The target is Excise, with this sequence: MRKAVAQSATPADSPVNEAIRVGLARRRATQGALATHLQLSQPAIHRRMTGKVAWRISELVDVAAFLGLQVSELVADEMASR

The starting binder is a 64-residue minibinder: MSEIERRIERIGRKIIENPGDPPDYEDELAELLASMGKASPRARRQLLELLEEYERLYKARKAQ

All structures and outcomes here are computed predictions, and none has been confirmed by experiment.

## Mutant 1: R44A, E55L

With R44A and E55L in helix 3 of the starting binder, our first reference, the modelled interface deteriorates sharply. R44 normally hydrogen-bonds to the backbone of target M79, while E55 lies against target V61, Q70 and V71 and hydrogen-bonds to the V71 backbone. Neither new side chain can make such a bond, which may be why the mutant cannot be placed reliably.

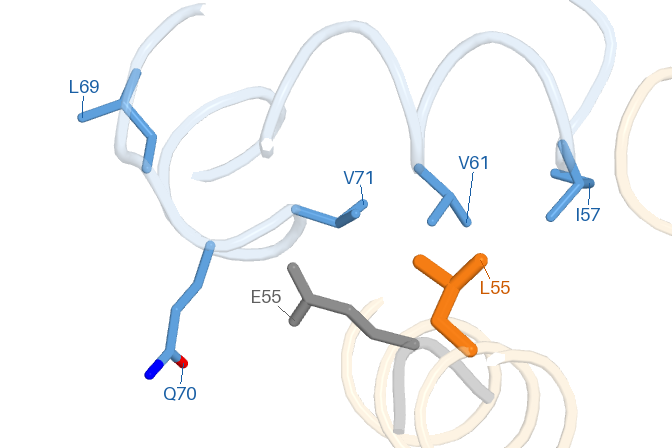
E55L beside target V61, Q70 and V71, with the old side chain gray, the new one orange and target residues blue. Only one of the repeated predictions is pictured each time, with dashes for its possible hydrogen bonds; some don't hold up in repeat predictions, and the text doesn't count them.

## Mutant 2: N18H, A30T, L33Y, G37R

Together, N18H, A30T, L33Y and G37R are predicted to improve binding. Where L33 touches only target I57, the larger Y33 also reaches L60, V75, E78 and M79, a mostly hydrophobic surface that suits an aromatic ring. T30 rests against target R56 and hydrogen-bonds to the I57 backbone, as binder E26 gives up its own bond there. H18 and R37 make no lasting contact, so Y33 and T30 are the likelier contributors, though neither is isolated. All four substitutions enter the new reference.

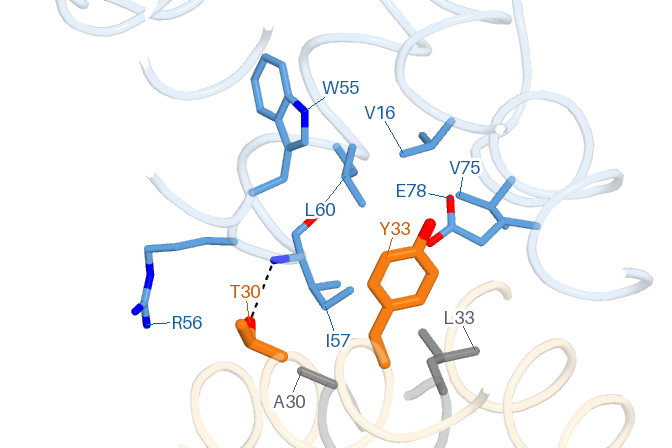
L33Y and A30T with target R56, I57, L60, V75 and E78.

## Mutant 3: L29F, L48I

Pairing L29F with L48I gives a much lower predicted affinity. F29 sits against target I57, which the leucine only grazes, and I48 keeps target M79 but loses S72. The ring may crowd the interface, or the β-branched isoleucine may fit its helix poorly, but these modest contact changes do not explain so large a drop.

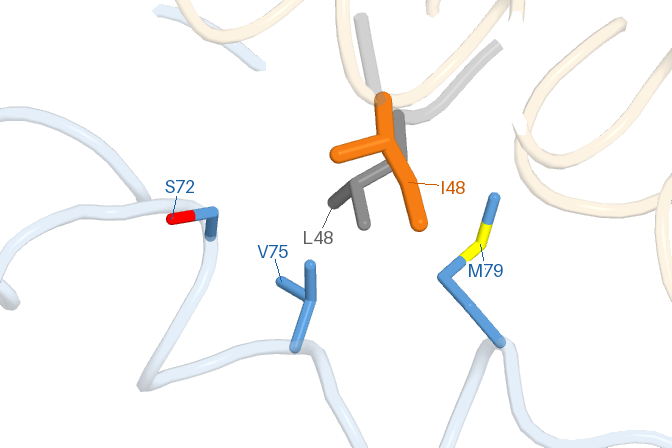
L48I with target S72, V75 and M79.

## Mutant 4: L29K, Y33F

L29K and Y33F are predicted to impair binding severely, and no dependable complex emerges. The lysine brings a charge next to the hydrophobic target I57. Phenylalanine keeps the ring at binder position 33 but removes the hydroxyl from a side chain that reaches as far as target E78. Burying the charge seems the costlier change, although the pair cannot be separated.

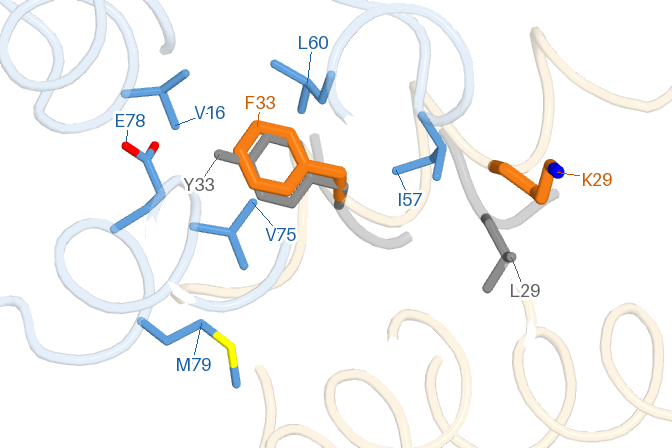
Y33F and L29K with target I57, L60, V75, E78 and M79.

## Mutant 5: R44E, L48Q

After R44E and L48Q, predicted affinity is essentially unchanged, and the reference stays. E44 loses the hydrogen bond to the backbone of target M79, and Q48 leaves M79 and only brushes target S72. Binder E26 also loses its polar contacts with target R56 and S58. New contacts may compensate, since Y33 picks up target R82 and L29 settles against target I57.

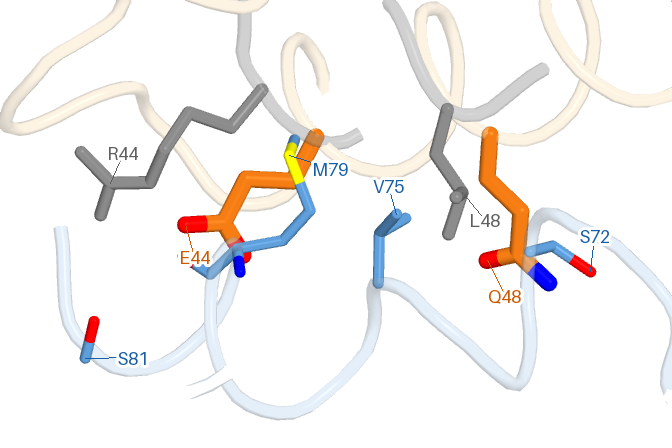
R44E and L48Q with target S72, V75, M79 and S81.

## Mutant 6: E52Q, Y54F

E52Q with Y54F leaves the modelled interface about as good as before, and neither is kept. F54 covers target I57, S58 and V61 just as tyrosine does, suggesting that the ring matters more than its hydroxyl. Q52 still touches target S72 but drops the hydrogen bond, apparently at little cost.

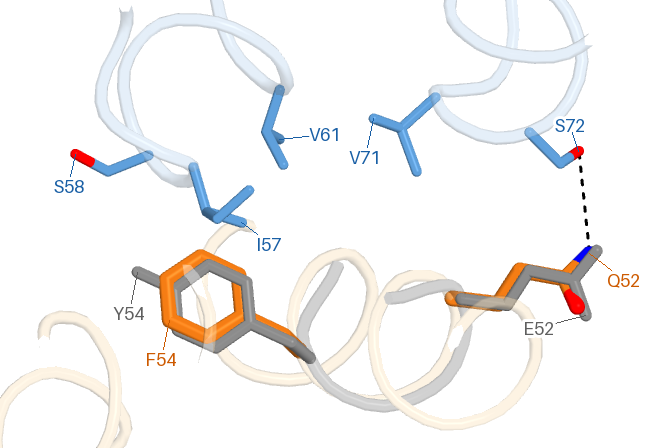
Y54F and E52Q with target I57, S58, V61 and S72.

## Mutant 7: E26Y, L48Y, Y54W, E55N

Combining E26Y, L48Y, Y54W and E55N makes predicted affinity far lower. With no trustworthy placement, only the old contacts can guide us. Y26 cannot replace the salt bridge to target R56, and N55 may be too short to reach the backbone of target V71. The enlarged aromatic side chains may also overfill the interface.

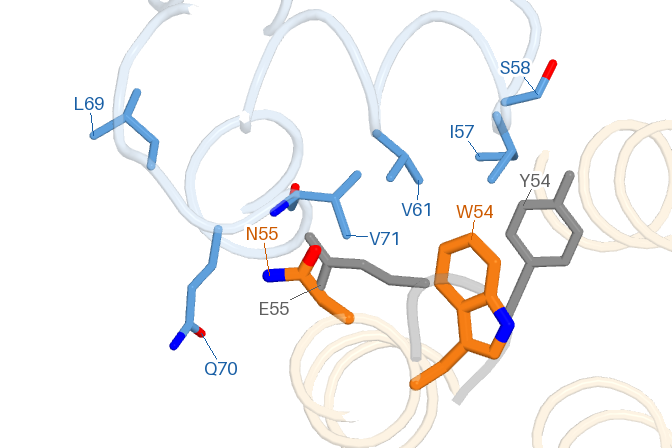
E55N and Y54W with target I57, S58, V61, Q70 and V71.

## Mutant 8: D27E, L47Q, L48I, E55I

With D27E, L47Q, L48I and E55I, the modelled interface deteriorates badly and the binder's position becomes uncertain. E27 retains the charge that pairs with target R56, but both leucines lying on target M79 are altered, and I55 has no side-chain group to bond with the backbone of target V71. As in mutant 1, losing that glutamate is a plausible cause.

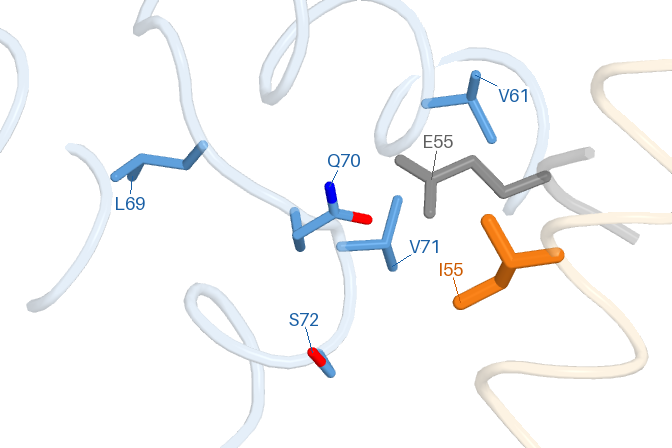
E55I with target V61, Q70, V71 and S72.

## Mutant 9: L48F, K59R

L48F plus K59R is predicted to impair binding greatly. Yet F48 keeps target S72 and M79 and adds V75 and A76, while R59 trades target V61 for A65 and a hydrogen bond to the L69 backbone. These contacts do not explain the result, though the ring may be too bulky or leaving V61 may be costly.

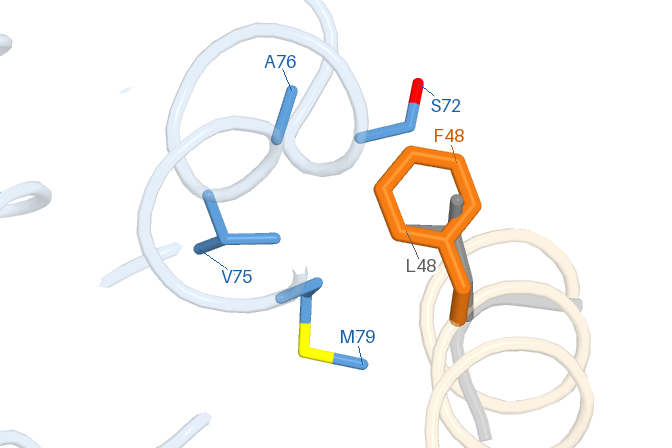
L48F with target S72, V75, A76 and M79.

## Mutant 10: L29F, L48V

For L29F with L48V, predicted affinity is lower. Much as in mutant 3, F29 leans on target I57 and the β-branched residue at 48 holds target M79 but not S72. Packing is also lost between E26 and target S58, and between Y33 and target E78, suggesting that helix 2 sits less snugly.

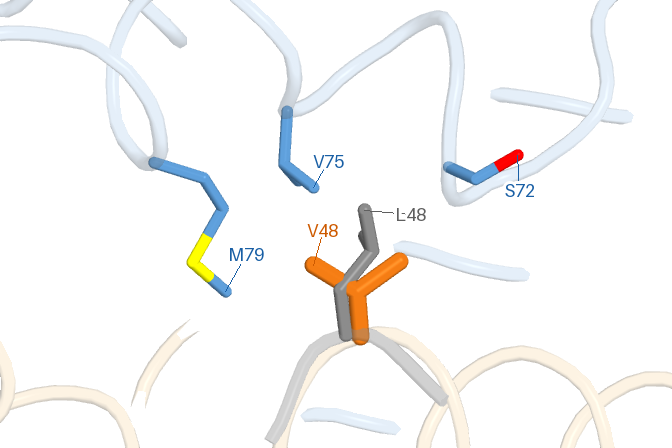
L48V with target S72, V75 and M79.

## Mutant 11: E26D, L29V, M36N, L48S

Under E26D, L29V, M36N and L48S, the modelled interface deteriorates markedly. Every side chain gets shorter, and the binder shifts on the target. D26 loses target R56 and S58 despite keeping its charge, V29 loses target I57, and N36 loses target E78 and M79. S48 merely skims target S72. Too much reach is probably removed at once.

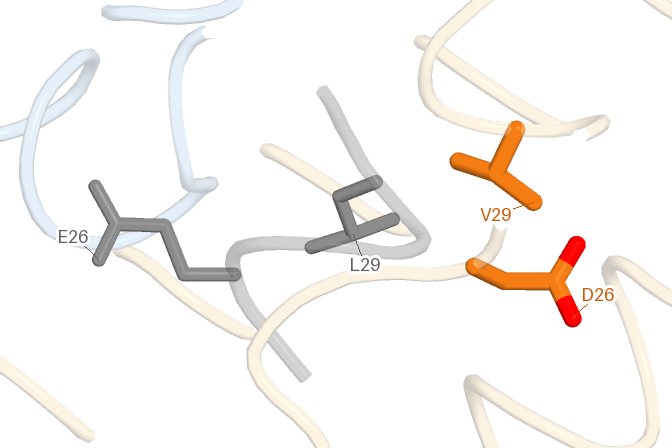
E26D and L29V, with the reference binder laid onto the mutant's pose.

## Mutant 12: Y33L, L51V

Y33L and L51V together lower the predicted affinity. Back as leucine, binder residue 33 touches only target I57, and E26 loses its salt bridge to target R56 and its hydrogen bonds to S58. V51 keeps target I57 and adds V71. This supports a role for the tyrosine's broad coverage in mutant 2, though V51 may share in the loss.

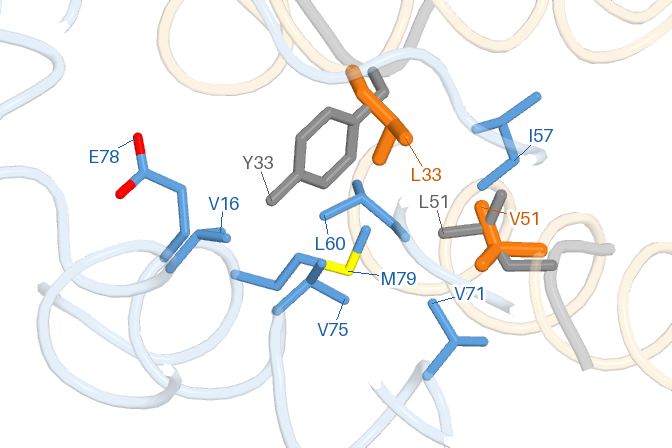
Y33L and L51V with target I57, L60, V71, V75 and M79.

## Mutant 13: L48I, E55D

L48I and E55D are predicted to impair binding heavily. D55 keeps target V61 and the hydrogen bond to the V71 backbone but no longer touches Q70, and I48 again loses target S72. The shorter acid may hold its bond only with some strain, but L48I also appears in mutants 3 and 8 and could be responsible.

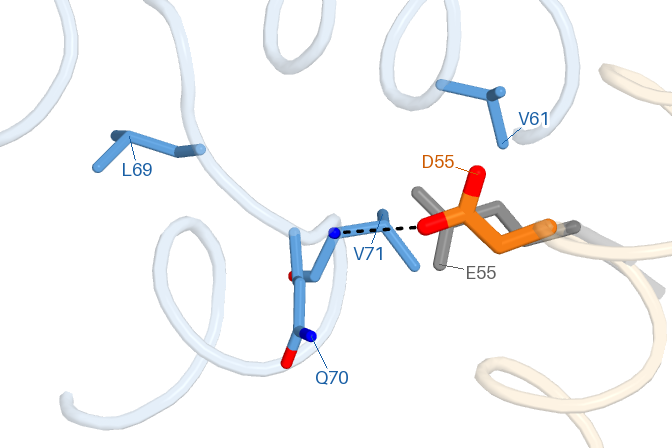
E55D with target V61, L69, Q70 and V71.

## Mutant 14: E52R, Y58R

E52R and Y58R make no appreciable difference to predicted affinity, so the reference is retained. R52 stays against target S72 without the hydrogen bond, suggesting a tolerant position. R58 loses target S58 but keeps V61, and replaces the tyrosine's hydrogen bond to target D62 with a salt bridge. That pairing may offset the lost packing, which includes binder K59 on V61.

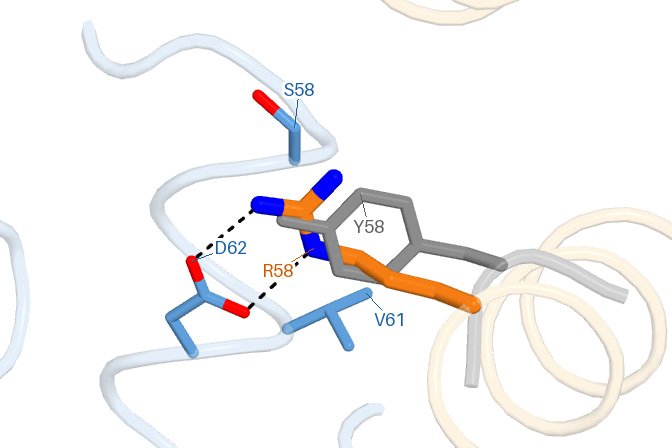
Y58R with target S58, V61 and D62.

## Mutant 15: L29F, L48F

When L29F is joined by L48F, predicted affinity is much lower. F29 meets target I57, F48 adds target V75, and L51 gains target V71 and V75. Meanwhile E26, Y33 and R44 lose their packing on target S58, E78 and M79, respectively. The two rings may gain local contact by wedging their neighbours away.

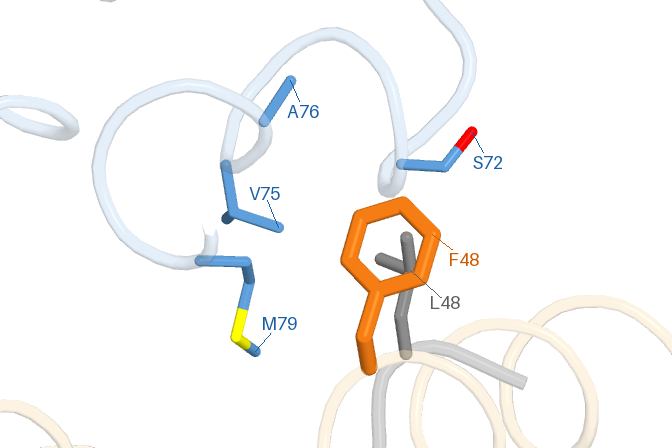
L48F with target S72, V75, A76 and M79.

## Mutant 16: L47I, K59L

With L47I and K59L, the modelled interface improves, and this mutant becomes the reference. The partners stay the same, target M79 for I47 and target V61 for L59. Elsewhere L29 closes onto target I57, while Y33 leaves target E78, R44 stops packing on M79, and E52 loses its bond to target S72. The contacts give no clear reason for the gain. Leucine plausibly suits the nonpolar V61 better than lysine does, but I47 may contribute too.

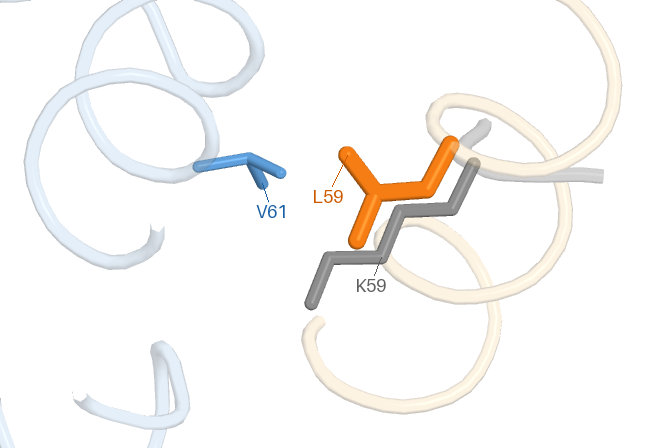
K59L with target V61.

## Mutant 17: R44E, L51F, E52Y, E55L

R44E, L51F, E52Y and E55L are predicted to impair binding drastically, leaving no credible binding mode. R44E and other changes at 52 are tolerated in earlier mutants, although the new rings near target I57 and S72 could clash. L55 again removes the bond to the backbone of target V71, making it the leading suspect.

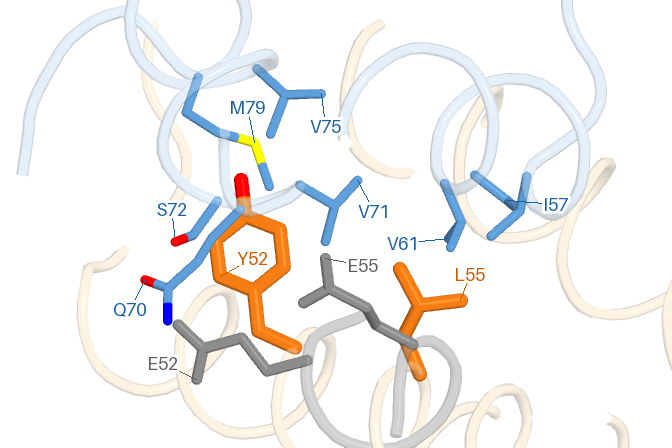
E55L and E52Y laid onto the reference pose, with target V61, Q70, V71 and S72.

## The final design

The best design is mutant 16, which carries N18H, A30T, L33Y, G37R, L47I and K59L and has a far higher predicted affinity than the start.

Its sequence is: MSEIERRIERIGRKIIEHPGDPPDYEDELTELYASMRKASPRARRQILELLEEYERLYLARKAQ

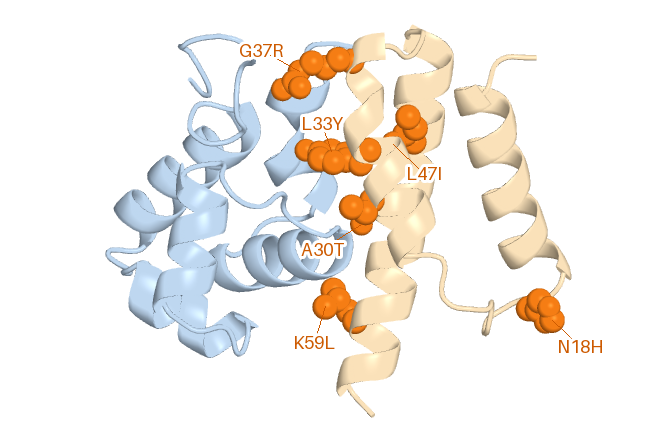
The final complex, with the target pale blue, the binder pale orange and side chains that differ from the start as orange spheres.

## What the target wants

The predictions favor a hydrophobic face over target I57, L60, V61, V75 and M79, bordered by polar contacts. On binder helix 2, they favor tyrosine at 33 for broad coverage, threonine at 30 to bond with the target I57 backbone, and acids at 26 and 27 facing target R56. M36 covers target E78 and M79. Leucine is the safest choice at 29, where mutants with larger, smaller or charged residues all fare worse.

On helix 3, the clearest preference is glutamate at 55, bonded to the backbone of target V71, since every mutant that replaces it does far worse. The favored packing comes from I47, L48, L51 and L59, with tyrosine or phenylalanine at 54. Target D62 is met by binder K62 and by tyrosine or arginine at 58, while positions 44 and 52 look more forgiving.

Because substitutions always come in groups, these preferences are inferences. They argue against trading away E55, shortening several contact residues at once, or putting aromatic or β-branched residues at 48, where only glutamine appears in a mutant that holds level. Extra contact from a bigger side chain does not by itself raise predicted affinity.